The target is a Uma2 family endonuclease from Actinomycetes.

Target sequence: MPVDKVLLVMEVTSSGADRDRKSKRYCYARGGVPLYLLIDRELEAVTLLGEPGGHADLIDYRQEIRVPFGKSLDLPEPFALTLETAEFK

Starting binder sequence: QPRLEDFVLAPDLDPADYEFELVKEAPLTEAGFNQLFLDLIREGDGGEVFYPSKDEPGTISVYRLFRR

Predicted structure:
Amino acid sequence: MPVDKVLLVMEVTSSGADRDRKSKRYCYARGGVPLYLLIDRELEAVTLLGEPGGHADLIDYRQEIRVPFGKSLDLPEPFALTLETAEFK
Amino acid sequence: QPRLEDFVLAPDLDPADYEFELVKEAPLTEAGFNQLFLDLIREGDGGEVFYPSKDEPGTISVYRLFRR
């Protein structure tokens, strides 16, 4: 793994989540952060965003997986493990 | 080490006022990483950045943004 590269950014939110769902999603994708994990207590779900890309106004994550709290979430390489979400409430 | 310029900064951030601090490390194992996440969710408000450890292969270092 590259020593100086970020692997994942995690945010936790319960109110005012539009910033985490929209603004930070854009900022992290623009920064090339490979994985953005959002623990959304308002939706009671975990969202995993991957594959950042695009140009200018079209910058976004190309992959989005959402599981409700209580369901397992598989993290891709380099993690390659299963995240349990039942205690995230 | 994470740097603020590696993220698209919010317009109101002055990089000179902030630094990343190492707050957690854990082995990249099913049990270790799941416990790491539980601890971070209970302690933090978000903004955690995950890097591979420079010193220990197979270990994840987690940094949090702090204002000076």

All structures and binding effects described here are computed predictions, not experimental measurements.

The first design makes two replacements in the binder's helix, phenylalanine 33 to aspartate and isoleucine 41 to glycine. Phe33 rests against target Leu75, Phe79 and Leu81, and Ile41 against target Met10, Ile39 and Phe88. The pair is expected to hurt binding severely, so the starting binder remains the parent sequence. The variant cannot be placed reliably on the target. A charge among nonpolar residues and a helix-weakening glycine are both plausible causes, but their effects cannot be separated.

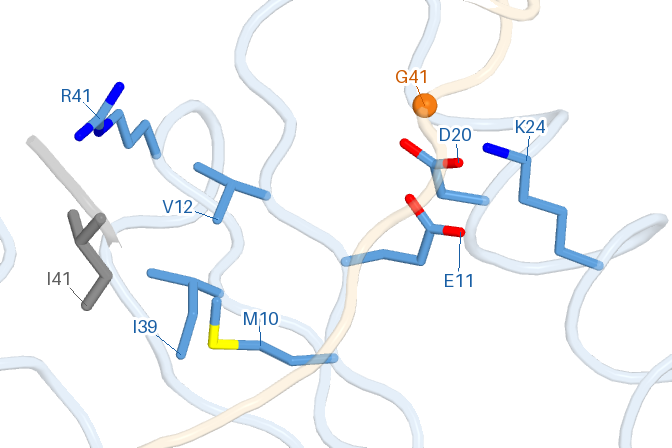
Isoleucine 41 to glycine, overlaid on the parent's pose near target Met10, Ile39 and Arg41, with the old side chain gray, the new residue orange and the target blue. These views use one predicted model apiece and draw its polar contacts as dashes; the text counts only contacts that most of the models share.

Leucine 40 to methionine alters a helix residue that touches target Met10. This is expected to hurt. Met40 reaches the same partner, while binder Pro52 loses target Met1. The contacts explain little, though the more flexible methionine may be costlier to hold in place.

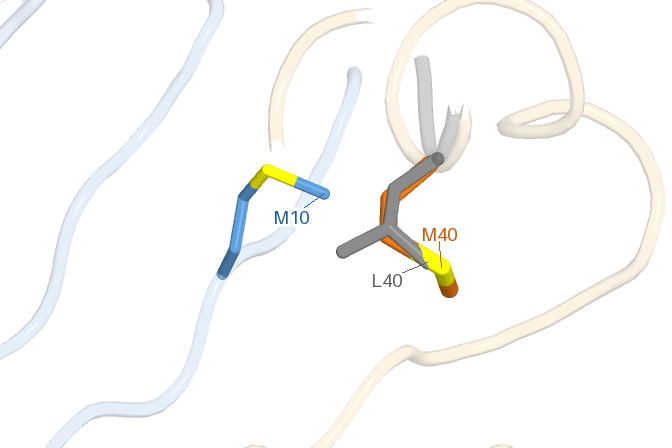
Leucine 40 to methionine, beside target Met10.

Glutamate 48 to tyrosine falls in the binder's second strand, where Glu48 lies against target Met10 and pairs with it backbone to backbone. The replacement is expected to help, and it enters the parent sequence. Tyr48 keeps these interactions and also reaches target Val12. The pose shifts, bringing binder Ile41 and Asp45 against Val12 too, while some contacts of binder Phe7, Val8 and Pro52 lapse. An aromatic ring probably suits this nonpolar patch better than a carboxylate.

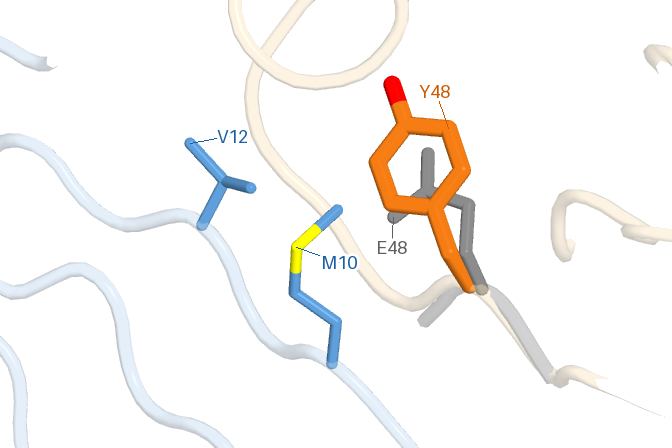
Glutamate 48 to tyrosine, with target Met10 and Val12.

The next design combines leucine 9 to phenylalanine and proline 11 to serine in the binder's N-terminal loop. Leu9 has no consistent partner, and Pro11 touches target Cys27. Predicted binding is about the same, and neither replacement is kept. Phe9 grazes Cys27 while Ser11 lets go of it, which may amount to trading one minor contact for another.

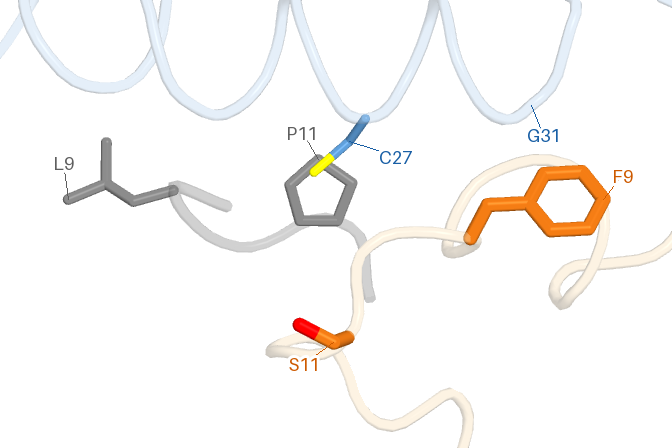
Leucine 9 to phenylalanine and proline 11 to serine near target Cys27 and Gly31, with the old binder overlaid on the new pose.

Phenylalanine 37 to valine shrinks a helix residue that contacts target Met10, Leu37, Leu75 and Leu83. It is expected to help and is carried forward. Val37 sits against target Leu83 and Phe88, while binder Glu30 gains target Leu81 and binder Phe33 gains target Leu83. The smaller side chain may let the rest of the helix settle more closely onto the target.

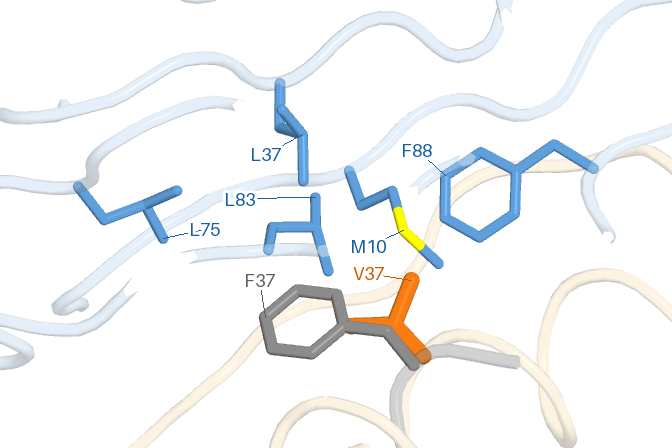
Phenylalanine 37 to valine, among target Met10, Leu37, Leu75, Leu83 and Phe88.

Also in the helix, glutamate 30 to leucine replaces a residue that touches target Leu81 and Thr82 and hydrogen-bonds to the Thr82 backbone. The change is expected to hurt. Leu30 keeps both neighbors without the hydrogen bond, and binder Asn34 loses its own bond to Thr82, although it gains contact with target Glu84. Leucine may disturb how this stretch of helix meets the target backbone.

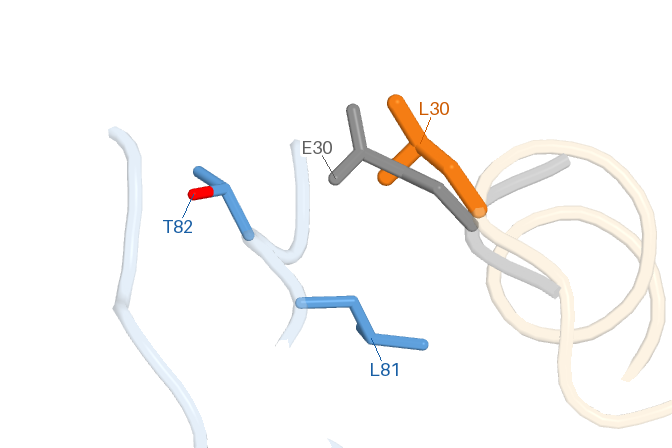
Glutamate 30 to leucine, next to target Leu81 and Thr82.

Alanine 10 to glutamate puts a charge at a loop position with no regular target contact. No appreciable effect is expected, and the parent sequence keeps alanine. Glu10 forms a salt bridge with target Arg19, but such a pair, if exposed to water, may do little more than repay the cost of desolvating its charges.

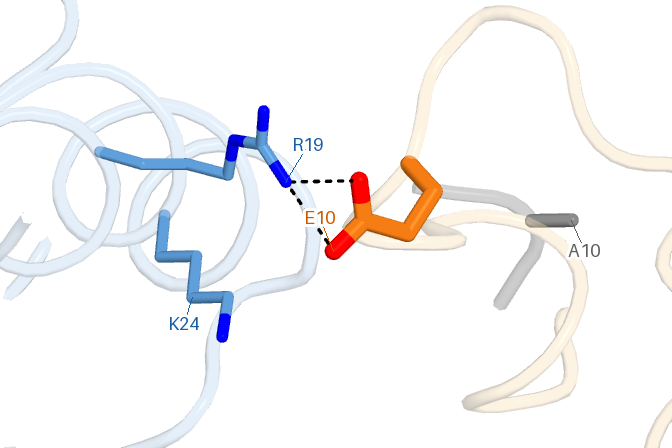
Alanine 10 to glutamate near target Arg19 and Lys24, with the old binder overlaid on the new pose.

Glutamate 5 to tryptophan comes together with valine 49 to tyrosine. In the loop, Glu5 forms a salt bridge with target Arg19 and touches target Cys27; in the second strand, Val49 touches target Val6. The combination is expected to be neutral and is not adopted. Trp5 finds no lasting partner, whereas Tyr49 meets target Val9 and Tyr28 and hydrogen-bonds to the latter. A loss and a gain may cancel, or both may be small.

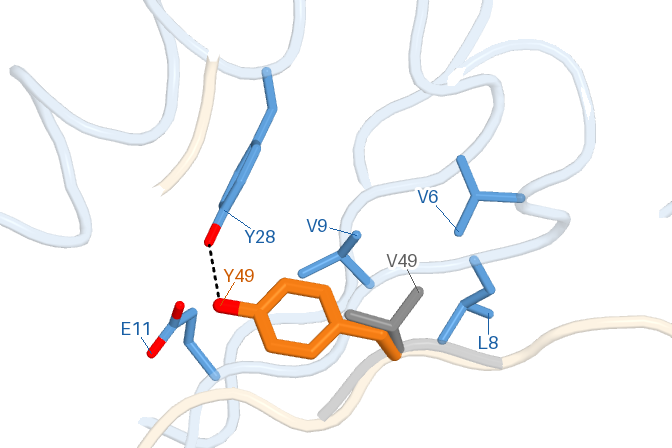
Valine 49 to tyrosine, with target Val6, Val9 and Tyr28 among its surroundings.

Another design pairs leucine 28 to isoleucine with phenylalanine 33 to threonine. Binder Leu28, in the loop before the helix, touches target Phe79, and Phe33 spans target Leu75, Phe79, Leu81 and Leu83. Binding is expected to stay much as it is, and the parent sequence stands. Ile28 retains Phe79, while Thr33 retains only Leu81. Binder Phe50 now reaches Phe79, perhaps making up for part of the missing ring.

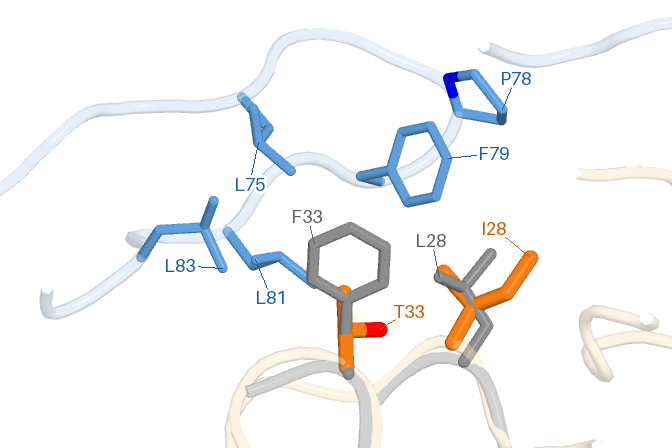
Leucine 28 to isoleucine and phenylalanine 33 to threonine, facing target Leu75, Phe79, Leu81 and Leu83.

Arginine 3 to tyrosine and arginine 42 to glutamate remove two positive charges from the binder. Loop residue Arg3 lies near the like charge of target Arg19, and helix residue Arg42 forms a salt bridge with target Glu87. Together they are expected neither to help nor to hurt, and both are left behind. Neither new residue holds a target contact, so relief of a repulsion may offset the lost attraction.

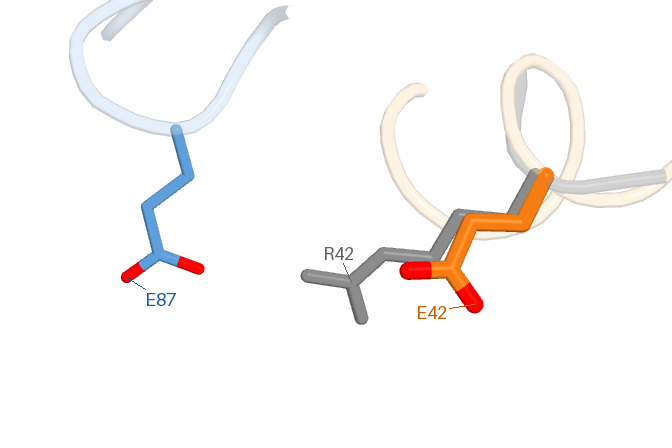
Arginine 42 to glutamate, with target Glu87.

In the N-terminal loop, phenylalanine 7 to leucine accompanies leucine 13 to valine. Binder Phe7 only brushes target Val3, and Leu13 has no stable contact. The expected effect is negligible, so the parent sequence is unchanged. The new Leu7 lies against target Val3 and Gly31, and binder Leu4 gains target Val6, but binder Val8 loses target Tyr28. The loop seems able to rearrange at little cost.

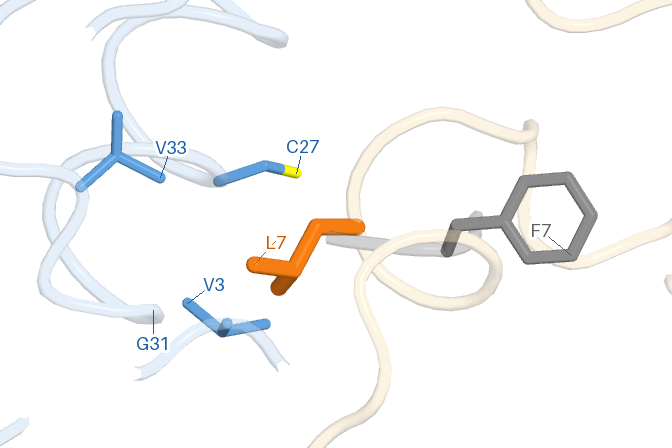
Phenylalanine 7 to leucine near target Val3 and Gly31, with the old binder overlaid on the new pose.

Tyrosine 48 to leucine revisits the strand residue that covers target Met10 and Val12. This replacement is expected to hurt. Leu48 preserves the backbone hydrogen bond to Met10 but covers neither side chain, and binder Asp45 also loses Val12. Being nonpolar is apparently not enough here, and the reach and broad face of the ring probably matter.

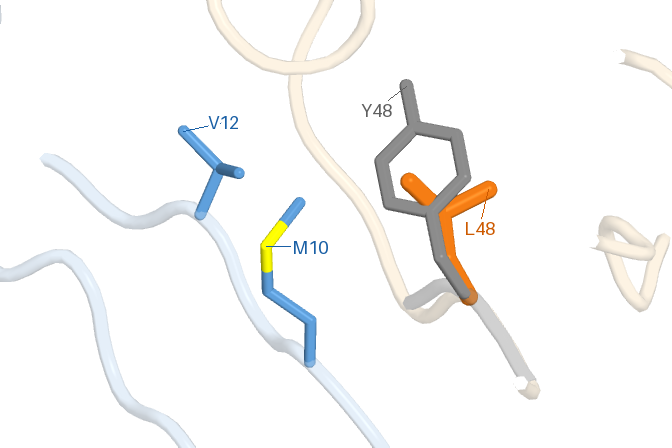
Tyrosine 48 to leucine, with target Met10 and Val12.

Valine 8 to asparagine is combined with phenylalanine 33 to tyrosine. Binder Val8 contacts target Tyr28, Gly31 and Val33, while binder Phe33 occupies the patch of target Leu75, Phe79, Leu81 and Leu83. The two together are expected to hurt. Asn8 only skims target Cys27, Arg30 and Gly31, whereas Tyr33 keeps the old ring's partners. The cost could come from looser loop contact, from a hydroxyl in nonpolar surroundings, or from both.

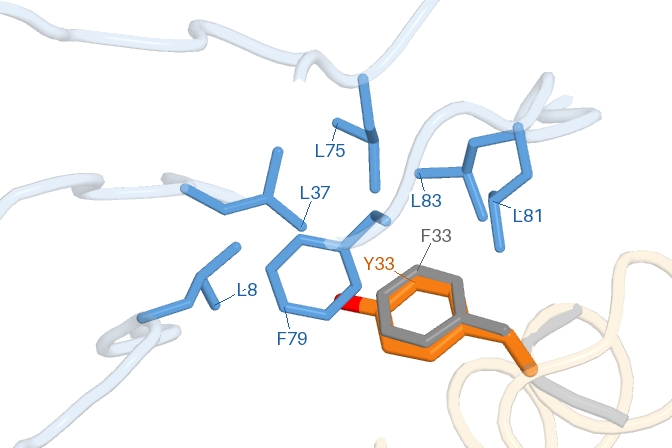
Phenylalanine 33 to tyrosine, amid target Leu75, Phe79, Leu81 and Leu83.

Valine 8 to proline is combined with glycine 47 to threonine. Val8 again starts against target Tyr28, Gly31 and Val33, and Gly47, in the second strand, hydrogen-bonds through its backbone to target Glu11. The pair is expected to help, and both replacements join the parent sequence. Pro8 holds Tyr28 and Gly31, and Thr47 both touches and hydrogen-bonds to Glu11. Binder Phe7 gains target Val9 and Tyr28, and binder Pro11 gains target Cys27, while some contacts with the target's N-terminus disappear. Proline may steady the loop and threonine suits a strand, but neither can be credited alone.

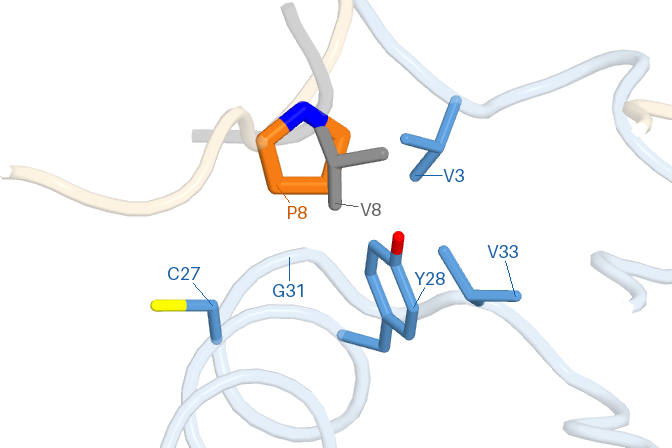
Valine 8 to proline, near target Cys27, Tyr28, Gly31 and Val33.

Threonine 47 to isoleucine removes the hydroxyl from the residue now bonded to target Glu11. Little change is expected, and threonine stays. Ile47 still lies against Glu11 without the hydrogen bond, suggesting that the bond is dispensable when another beta-branched, strand-favoring residue fills the position.

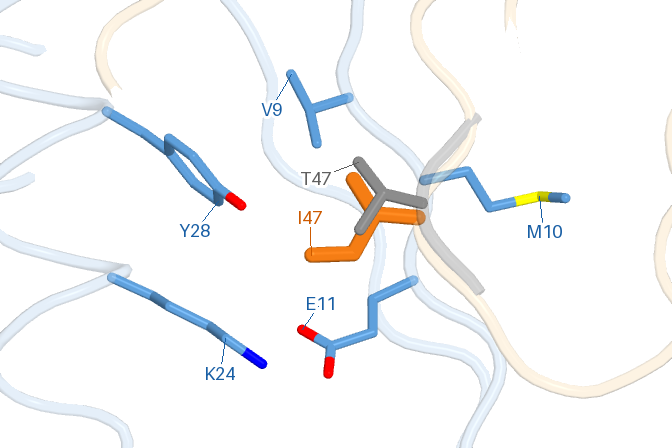
Threonine 47 to isoleucine, with target Glu11, Lys24 and Tyr28.

Glutamate 30 to valine returns to the helix residue that contacts target Leu81 and Thr82 and bonds to the Thr82 backbone. It is expected to make no real difference and is not retained. Val30 has only faint contact with either residue. Loss of the glutamate's hydrogen bond is therefore unlikely to explain the leucine result by itself; valine, unlike leucine, leaves the bond from binder Asn34 to Thr82 intact.

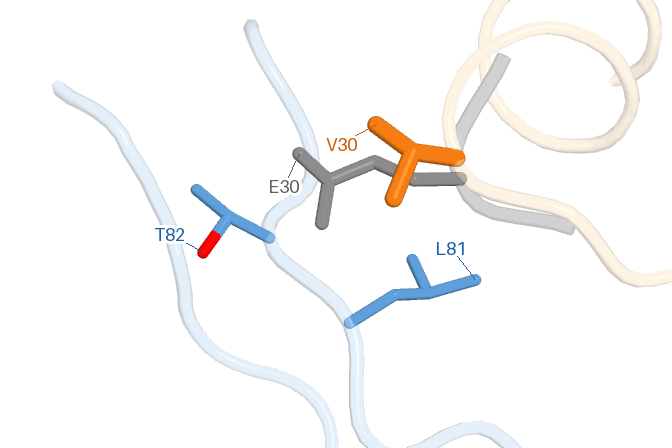
Glutamate 30 to valine, next to target Leu81 and Thr82.

Glycine 46 to lysine adds a long, charged side chain where the second strand pairs with the backbone of target Val12. The addition is expected to hurt. Lys46 maintains that pairing but gains no partner, and binder Tyr48 loses its contact with Val12. A side chain here may strain the local backbone.

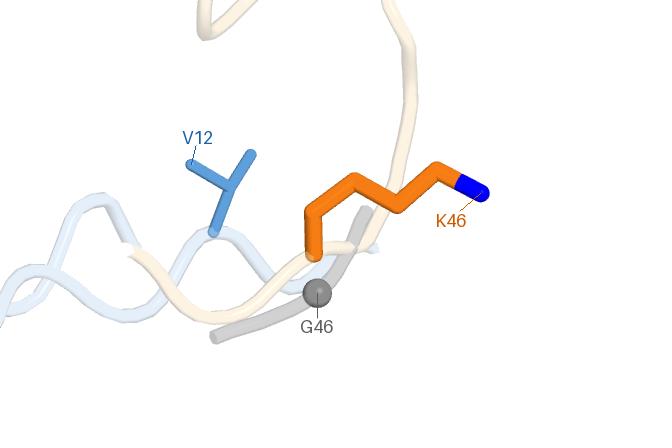
Glycine 46 to lysine, beside target Val12.

Glycine 46 to tyrosine places a ring at the same backbone link to target Val12. This too is expected to hurt. The hydrogen bond survives, and this time Tyr48 keeps Val12, so lost contacts offer no common explanation. Since two very different side chains both fare worse, the position probably favors glycine's small size or backbone freedom.

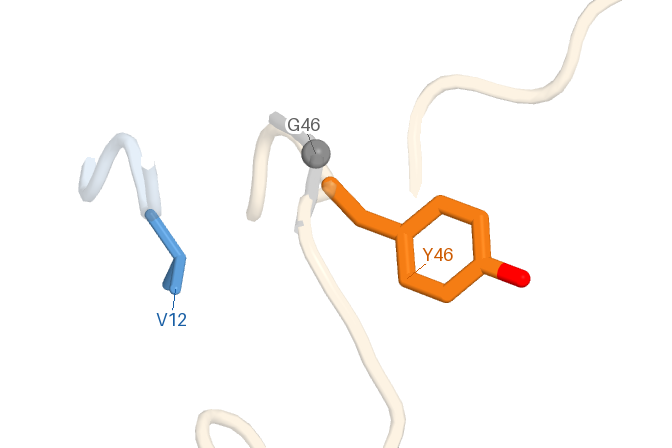
Glycine 46 to tyrosine, beside target Val12.

Isoleucine 60 to aspartate changes a residue in the binder's third strand that lightly contacts target Leu7 and Phe79. The replacement is expected to hurt. Asp60 has the same marginal contacts, while binder Ile41 loses its backbone hydrogen bond to target Arg41. Aspartate is a poor strand former and brings charge near nonpolar groups, so it may unsettle the binder's fold as well as the interface.

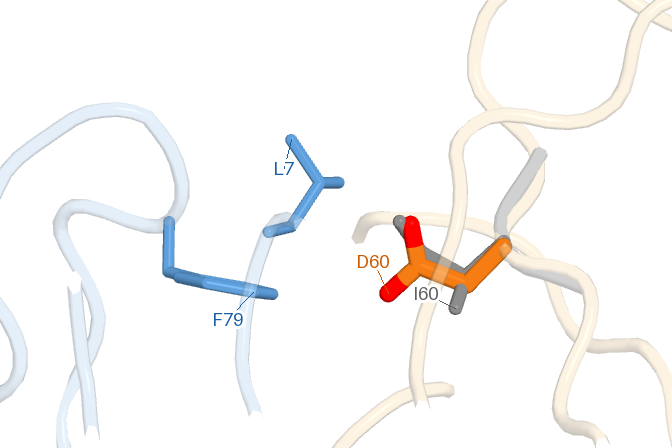
Isoleucine 60 to aspartate, with target Leu7 and Phe79.

The best design overall carries valine 8 to proline, phenylalanine 37 to valine, glycine 47 to threonine and glutamate 48 to tyrosine. Together these are expected to help greatly relative to the starting binder, and the interface is modelled with confidence.

Final binder sequence: QPRLEDFPLAPDLDPADYEFELVKEAPLTEAGFNQLVLDLIREGDGTYVFYPSKDEPGTISVYRLFRR

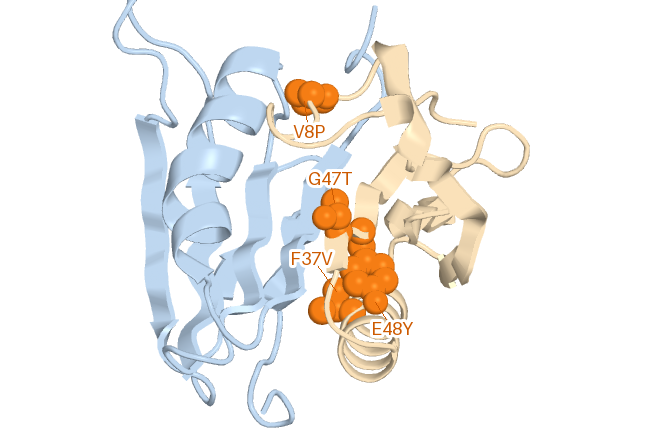
The whole final complex, with the target pale blue, the binder pale orange and the side chains that differ from the start as orange spheres.

The predictions favor a binder that pairs a strand with the target backbone from Leu7 to Val12, through binder Gly46, Tyr48 and Phe50. Position 46 does best as glycine, and position 48 as an aromatic residue that covers target Met10 and Val12. Position 47 accepts either threonine or isoleucine.

They also favor a helix with a nonpolar face, formed by binder Phe33, Val37, Leu38, Leu40 and Ile41, against target Met10, Ile39, Leu75, Phe79, Leu81, Leu83 and Phe88. Valine suits position 37 better than phenylalanine, and leucine suits position 40 better than methionine. Binder Asn34 supplies hydrogen bonds to the target backbone at Thr82 and Glu84. In the loop, the nonpolar rings of binder Phe7 and Pro8 lie against target Tyr28, and an added salt bridge to target Arg19 brings no predicted gain.

The predictions argue against large side chains at binder position 46, leucine at 30 or 48, and aspartate at 60. They also disfavor Asp33 with Gly41 and Asn8 with Tyr33, although those replacements are assessed only as pairs.